Side-chain swaps in a minibinder for a YdhG-like protein

The target is a YdhG-like domain-containing protein from the PVC group of bacteria, and the sequence used here may be just one domain of it. The site is a face of beta strands bordered by loops and a short helical stretch.

Target sequence: MENTEKQIDGFLKSYPADLVELAQALRDYLQRETKPAFELVGQSTQSLNIGYGFTTTAWDCYCAIIVYRKHINISLPSGAALPDPKGLLHGTGSRVRHLKIQQLNDLKTAAAKKILKEARKDAWELLQDRTRDHEGVKTVIKTAKSKKKQSLRKRNS

Starting binder, 66 residues: SFLENLSEEDLEKVIDMAEEYNTMKEFYGGEPPYDNFDFEDLDIDLSEEEKAKAVAEAAAELKAQQ

Predicted complex (target, then binder):
């Protein structure tokens, strides 16, 4: 059992079992189907985030599983540039979009597969010179910033 | 609360933007140079100032659910 898998299981313990099962199924599917170099895992105040890409920079991910308390989205940090003729992408920012997921099969439609393929293709073409020799998927836990400076600020909240 | 006066449809749009904003800030990395939220694109019947306040309130409520 890898240490990172134990950490991810620990992060997921605070989420409903249905969402944990779906998140783990999505992890398996996205690693197998999109073949990233890296899986980047980060805790946020509202969610557990699991990004896929070719570098260790989260903004460079082509997609990410965002596990909220009551639902899961697939975030696409460069989703605004993607063709979306079926209107599956949600979001109002200049760059970020997302897919709303209730079950794994929502990603297995032709329209969703095309979106993921195009997102991966765009990232690969931009970043390939940085990850060409990577075999398999490496999971990286992104830790929060040091709390030493933040301890002084806690007295103001 | 400002959110209590929104229709169910409008509340969903506000929450959607707040969630996306929080992912951008907390996972992708602070203030990315490529992603500006334009509240005019949030299709609800509110002023730009009201939209910003609604999204900020929704973001705060999402954090409190942790």
């Amino acid at each position: 059992m890898e240490n990172t898998e134990k950490q991810i299981d620990g992060f997921l313990k605070s989420y409903p079992a249905d969402l944990v099962e779906l998140a783990q199924a999505l992890r398996d599917y996205l690693q197998r189907e999109t073949k990233p170099a890296f899986e980047l895992v980060g805790q946020s105040t509202q969610s557990l985030n699991i990004g896929y890409g070719f570098t260790t920079t989260a903004w460079d991910c082509y997609c990410a599983i965002i596990v909220y308390r009551k639902h899961i989205n697939i975030s696409l940090p460069s989703g605004a540039a993607l063709p979306d003729p079926k209107g599956l992408l949600h979001g109002t920012g200049s760059r970020v979009r997302h897919l709303k997921i209730q079950q794994l099969n929502d990603l297995k439609t032709a329209a969703a597969k095309k979106i993921l393929k195009e997102a991966r293709k765009d990232a690969w073409e931009l970043l390939q010179d940085r990850t060409r020799d990577h075999e398999g998927v490496k999971t990286v836990i992104k830790t929060a910033k040091s709390k030493k400076k933040q301890s002084l600020r806690k007295r103001n909240s | 609360s400002f959110l209590e006066n929104l229709s169910e449809e409008d509340l969903e749009k506000v929450i959607d933007m707040a969630e996306e904003y929080n992912t951008m800030k907390e996972f992708y990395g602070g203030e990315p140079p490529y992603d500006n939220f334009d509240f005019e694109d949030l299709d609800i019947d509110l002023s730009e100032e009201e939209k910003a306040k609604a999204v900020a309130e929704a973001a705060a409520e999402l954090k409190a659910q942790q």

On the target, the strands supply L40, G42, S44, N49, G51, I66, S75 and H98, and the helical stretch supplies A58 and W59. Around them lie loop residues T45, Q46, Y68, H71 and P77, plus a longer loop that includes T92 through V96. The binder lays its first helix across the face and follows it with a loop alongside target S94 and R95.

All structures and binding effects here are computed, not measured. Each variant is built on, and compared with, the best design so far, which I call the working design.

Variant 1. The swap is F2E, near the binder's N terminus, where the phenylalanine makes no lasting contact with the target. Following F2E, the complex shows essentially unchanged predicted binding. The glutamate finds no partner either, which probably explains why so big a change in chemistry matters so little. F2 stays.

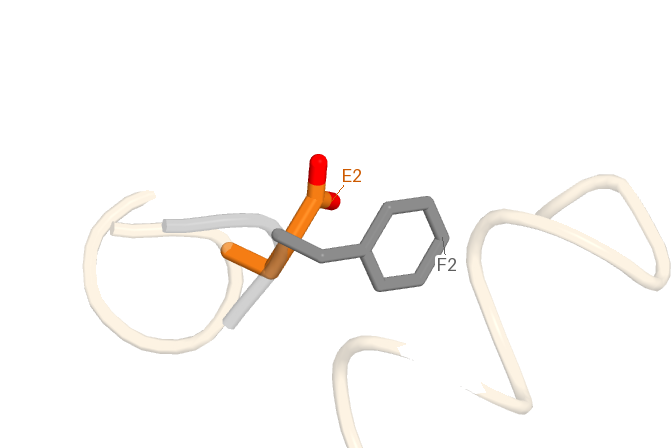
F2E, with no target residue near enough to draw; close-ups show the old side chain in gray, the new one in orange and target residues in blue. Only one of the repeated predictions is pictured each time, with dashes for its possible hydrogen bonds; the text goes by what most predictions agree on, which may be fewer bonds.

Variant 2. Y28M comes together with F37I. Binder Y28, at the end of the first helix, nestles against target A58, W59, P77 and V96, hydrogen-bonding to S75 and, through its backbone, to W59. F37, in the binder's loop, only grazes target G93. Predicted affinity after these swaps is sharply reduced. The model cannot place the binder reliably, so there are no new contacts to read. Methionine lacks tyrosine's flat ring and hydroxyl, making Y28M the natural suspect, but F37 could be supporting the loop. Neither swap is kept.

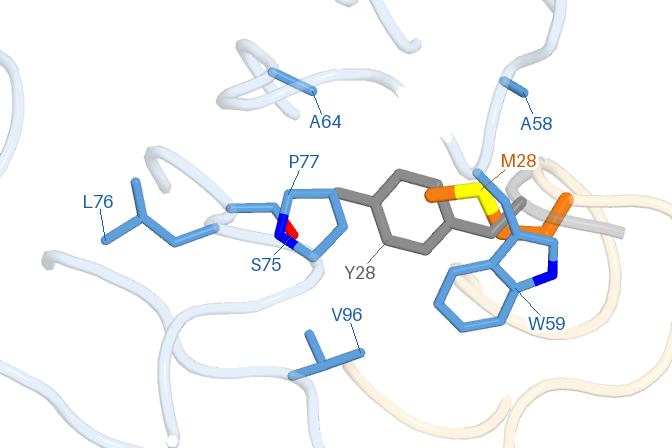
Y28M among target A58, W59, S75, P77 and V96.

Variant 3. This pairs E19I with F27Y, both in the first helix. E19 lies against target Y68 and hydrogen-bonds to H71, with a backbone bond to Q46. F27 covers target L40, G42, N49, G51 and A58. In this binder, the pair is predicted to reduce binding greatly. No dependable binding mode emerges. Isoleucine cannot make the side-chain bond to H71, and an added hydroxyl may not fit where F27 sits close to the sheet. Either could be responsible, and both are dropped.

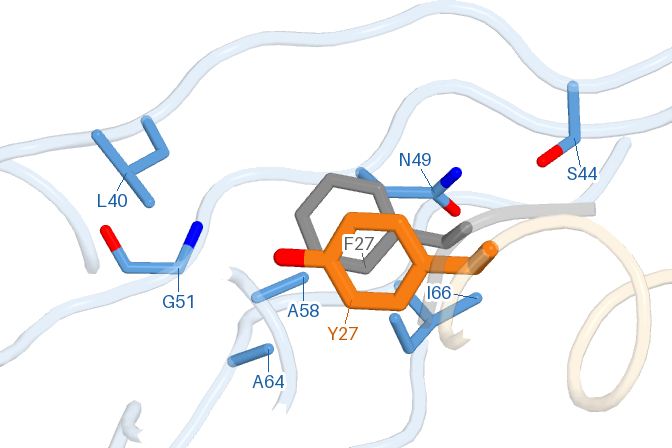
F27Y with target L40, N49, G51, A58 and I66.

Variant 4. E19M and Y28P revisit the glutamate that reaches target Y68 and H71 and the tyrosine beside W59 and S75. For this pair, the model expects binding to fall steeply. The binder's position becomes uncertain. Proline removes the aromatic ring and can distort a helix, while methionine gives up the carboxylate, so there are plausible causes at both positions. The starting sequence remains the working design.

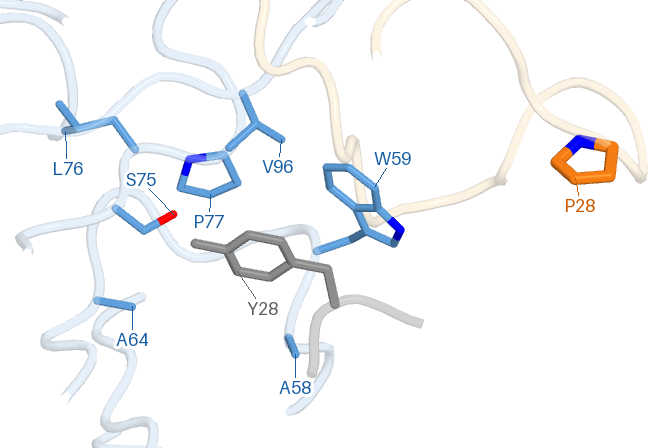
Y28P, with the variant laid onto the earlier pose, near target A58, W59, S75 and P77.

Variant 5. The swaps are N36Y in the binder's loop and E61Y in its second helix. N36 holds target S94 through backbone hydrogen bonds, while E61 has no steady partner. In this variant, the binder's predicted hold on the target is stronger. Y36 lies along target G93, S94 and R95 and hydrogen-bonds to the backbone of R95 and V96. Nearby, binder D38 picks up target T92, while binder M17 loses it and D16 trades its hydrogen bond to target H98 for simple contact. Y61 stays off the interface. A broad ring covering exposed loop backbone is the likelier explanation, though this pair alone cannot assign the credit. Both swaps enter the working design.

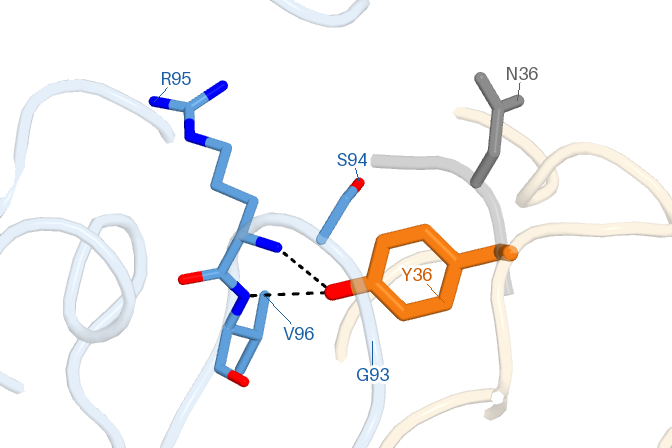
N36Y beside target G93, S94, R95 and V96.

Variant 6. M17F and T23S both change the first helix. At this point M17 just brushes target T92, and T23 lightly touches I66, Y68 and S75. Applied to the working design, the pair strongly disfavors predicted binding. The model finds no convincing placement, and such light contacts hardly explain so large an effect. Perhaps phenylalanine is too bulky, or threonine's methyl group fills useful space. Both swaps are discarded.

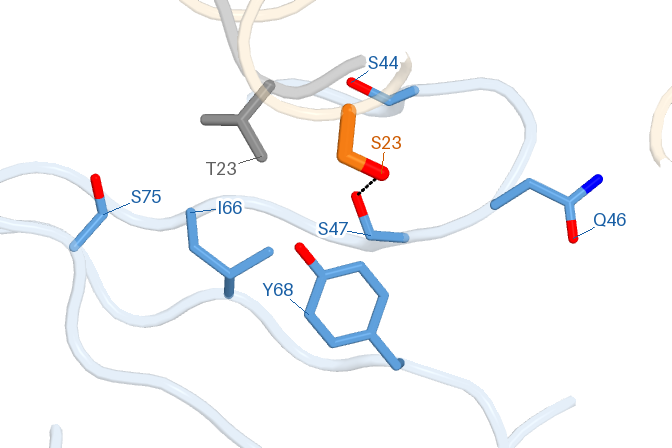
T23S near target S44, I66, Y68 and S75.

Variant 7. E26R is combined with G29K. Binder E26 rests on target S44 and hydrogen-bonds to both the side chain and backbone of T45. G29, just past the first helix, skims target W59. Following these swaps, the complex shows severely impaired predicted binding. Its geometry is too uncertain to give contacts. Both swaps put long, positive side chains into what may be tight spots, and losing glycine could also strain the turn out of the helix. Neither carries forward.

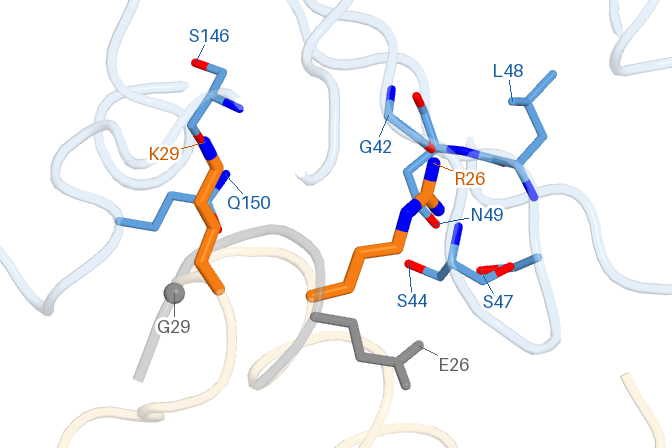
E26R and G29K, laid onto the earlier pose, with target residues including G42, S44 and N49.

Variant 8. L3I changes an N-terminal residue with no regular target contact. Predicted affinity after L3I is about the same. Isoleucine also stays clear of the target. The hydrogen bond from binder N22 to target Q46 drops out at no evident cost, suggesting that it contributes little. L3 is retained.

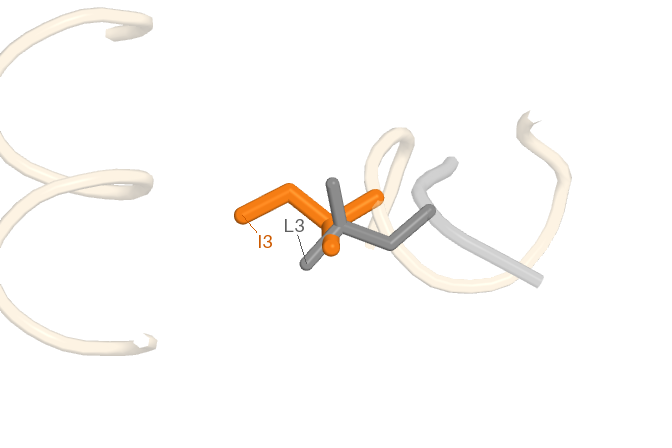
L3I, with no target residue within drawing range.

Variant 9. D38T alters the loop residue that leans on target T92 and hydrogen-bonds to it through the backbone. In this binder, D38T reduces predicted binding. Threonine still touches T92, but the hydrogen bond is gone. The swap also removes a negative charge and adds a branch next to the backbone, either of which might change how the loop sits. D38 stays.

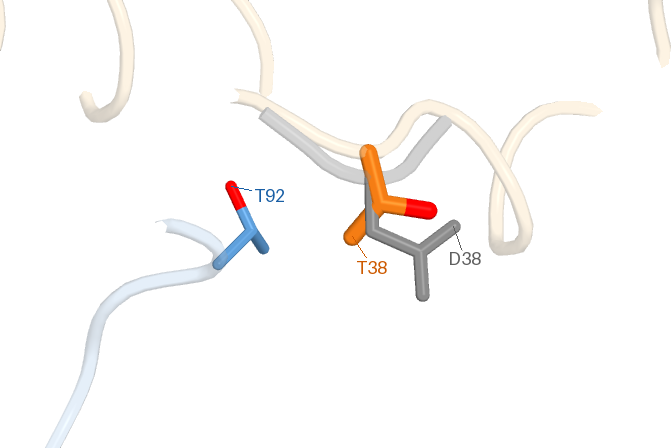
D38T next to target T92.

Variant 10. Y36A removes the ring that covers target G93, S94 and R95, along with the hydroxyl of a residue that bonds to the R95 and V96 backbone. For Y36A, the model expects binding to fall. Alanine makes only glancing contact with G93 and S94, and binder D38 loses T92. Small gains elsewhere, such as binder D41 reaching T92, do not compensate. Because Y61 is still present, this shows that the tyrosine at 36 matters in its own right, and it is kept.

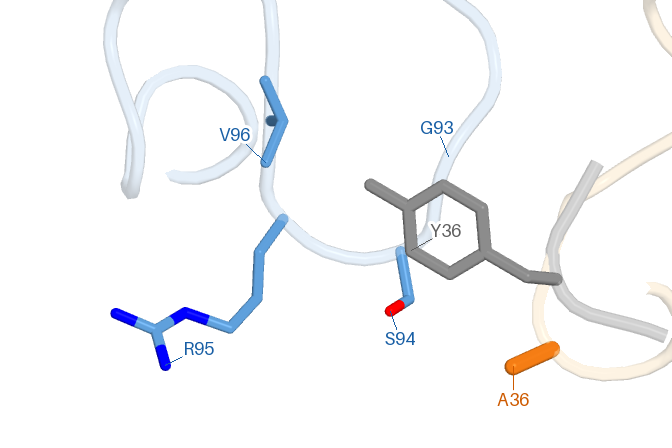
Y36A alongside target G93, S94, R95 and V96.

Variant 11. Y36Q puts a flexible polar side chain in place of the same tyrosine on the target's G93 to V96 stretch. In the Y36Q variant, the binder's modelled hold is weaker. Glutamine only brushes T92, G93 and S94, and the bonds to R95 and V96 are lost. Length and hydrogen-bonding ability apparently cannot stand in for a rigid, flat ring. Y36 remains.

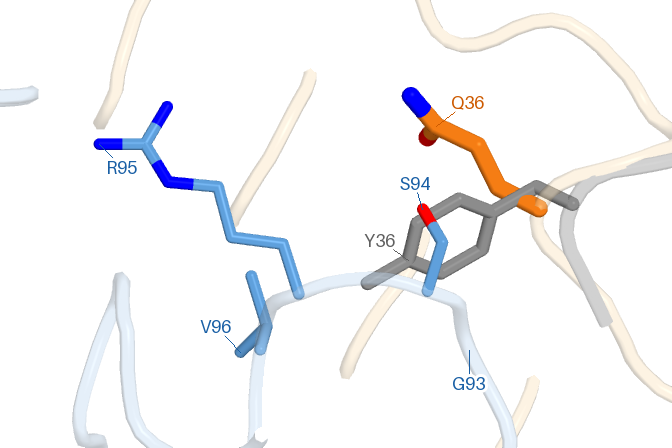
Y36Q by the target loop residues G93 through V96.

Variant 12. M24Y changes a first-helix residue that sits against target W59 and V96. Applied to the working design, M24Y favors predicted binding. The tyrosine keeps V96, though W59 is not a steady partner in this model. Elsewhere, binder D41 and L62 gain contact with target T92 and Q46, while D16 slips off H98 and Y36 loses its bond to R95. These shifts don't clearly explain the gain, but a stiffer, larger side chain may fill this hydrophobic spot better. Y24 joins the working design.

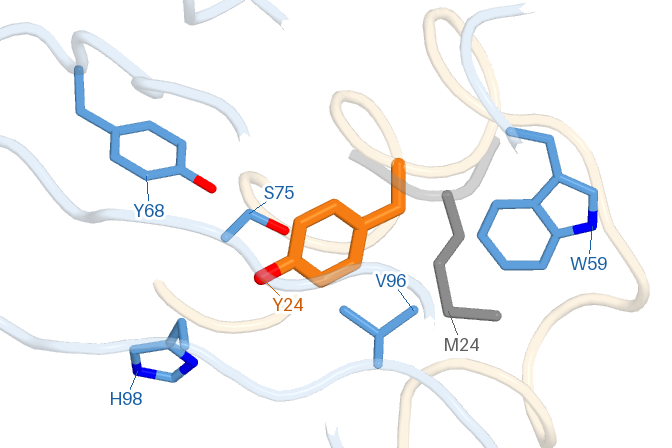
M24Y amid target W59, Y68, S75, V96 and H98.

Variant 13. F27L and Y28L replace neighboring aromatics. F27 currently covers target G42, N49, G51 and A58, while Y28 contacts A58, W59 and P77 and bonds to S75. Following the double swap, the complex shows heavily impaired predicted binding. The binder has no trustworthy docked position. Leucine is still hydrophobic, so ring shape, reach or the Y28 hydroxyl probably matters, although the two positions can't be separated here. Both rings stay.

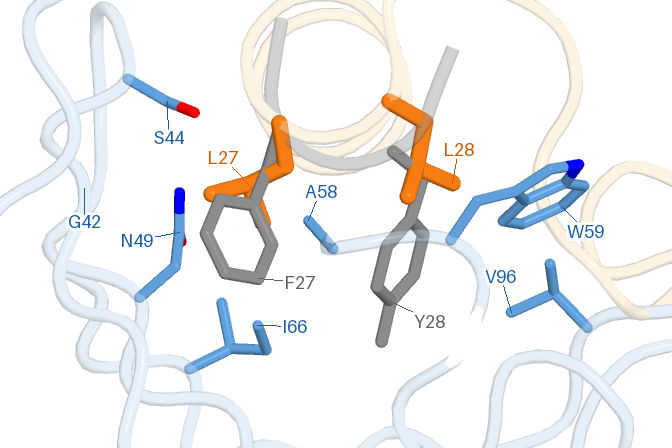
F27L and Y28L, laid onto the earlier pose, near target G42, N49, A58, W59 and V96.

Variant 14. A60E adds a charge in the second helix, at a position that doesn't engage the target. Predicted affinity after A60E is roughly unchanged. The glutamate makes no steady contact and presumably faces solvent. Binder D41, L62 and Q66 lose peripheral contacts and D16 regains target H98, with little net effect. A60 is left in place.

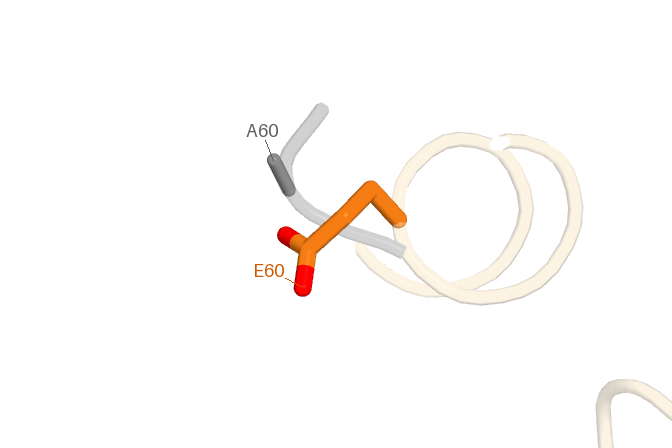
A60E, where no target residue is close enough to show.

Variant 15. D38Q returns to the aspartate that touches and hydrogen-bonds to target T92. In this binder, D38Q is predicted to reduce binding. Glutamine keeps the contact and makes a backbone-to-backbone bond with T92, so a missing hydrogen bond cannot explain both this result and D38T. Even a salt bridge from binder E12 to target K100 does not rescue it. Both replacements remove a short, negative side chain, which may shape the binder's loop or complement a target loop carrying R95. D38 is retained.

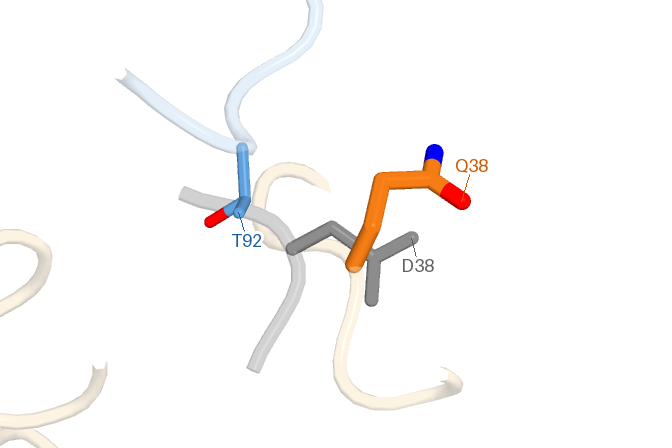
D38Q beside target T92.

Variant 16. E26D shortens the acid that rests on target S44 and hydrogen-bonds to T45. For E26D, the model expects binding to rise. Aspartate keeps S44 but gives up the T45 bonds, and binder F27, D41 and L62 lose contact with target G42, T92 and Q46 respectively. The contacts therefore don't account for the improvement. One possibility is that a shorter acid fits with less strain while keeping the charge. D26 goes into the working design.

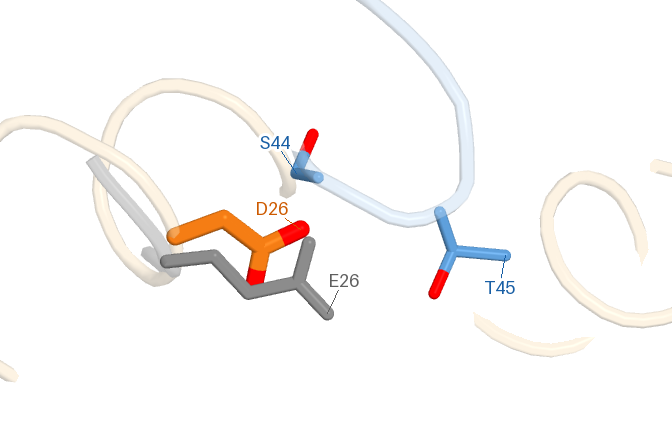
E26D with target S44 and T45.

Variant 17. E12K and E20F each remove an acid from the first helix. E12 has no steady contact now, though it paired with target K100 in the starting design, and E20 lies against target V96. In this variant, the binder's predicted hold is much weaker. The model cannot settle on a complex. Lysine might be repelled by K100, or phenylalanine might crowd V96, and the result doesn't distinguish them. Neither is adopted.

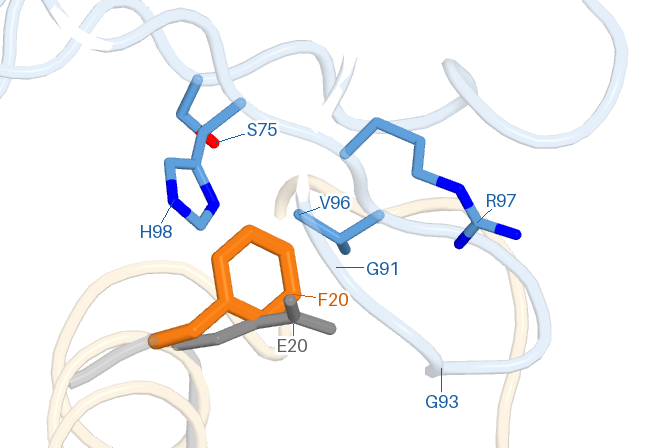
E20F, laid onto the earlier pose, near target S75, G93, V96, R97 and H98.

The best design overall is variant 16, carrying M24Y, E26D, N36Y and E61Y. It is predicted to bind far better than the start, and its interface is modelled with confidence.

Final sequence: SFLENLSEEDLEKVIDMAEEYNTYKDFYGGEPPYDYFDFEDLDIDLSEEEKAKAVAEAAAYLKAQQ

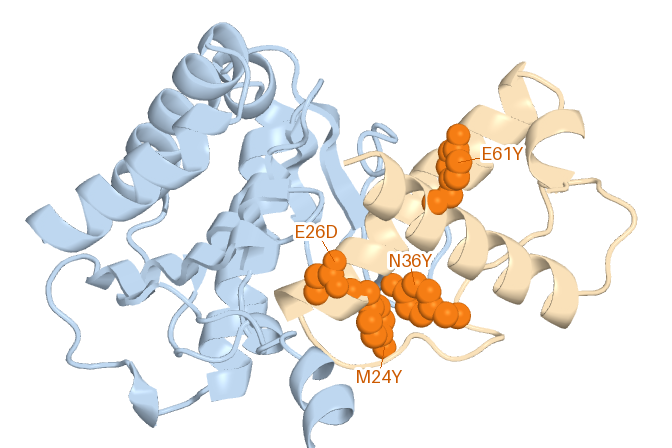
The final complex, with the target in pale blue, the binder in pale orange and the side chains that differ from the start as orange spheres.

So what does this target want? The predictions favor an aromatic cluster at the end of the binder's first helix. F27 covers target L40, N49, G51 and A58, Y28 sits against A58, W59, P77 and V96 while bonding to S75, and Y24 meets W59 in the final model. They also favor a second anchor in the binder's loop, with tyrosine at 36 along target G93 to V96 and aspartate at 38 beside T92. Around these anchors, the preferred design has a short acid at 26 against target S44, and it keeps D16, E19 and E20 facing H98, H71 and V96.

The predictions argue against alanine or glutamine at 36, and against threonine or glutamine at 38. Every variant that alters F27 or Y28 fares very badly, as do those bringing positive charge to the first helix or its exit and the M17F and T23S pair. All of those are double swaps, so treat them as warnings about combinations. Positions 2, 3 and 60 tolerate the swaps tried but offer no predicted gain, and Y61 has no demonstrated role of its own.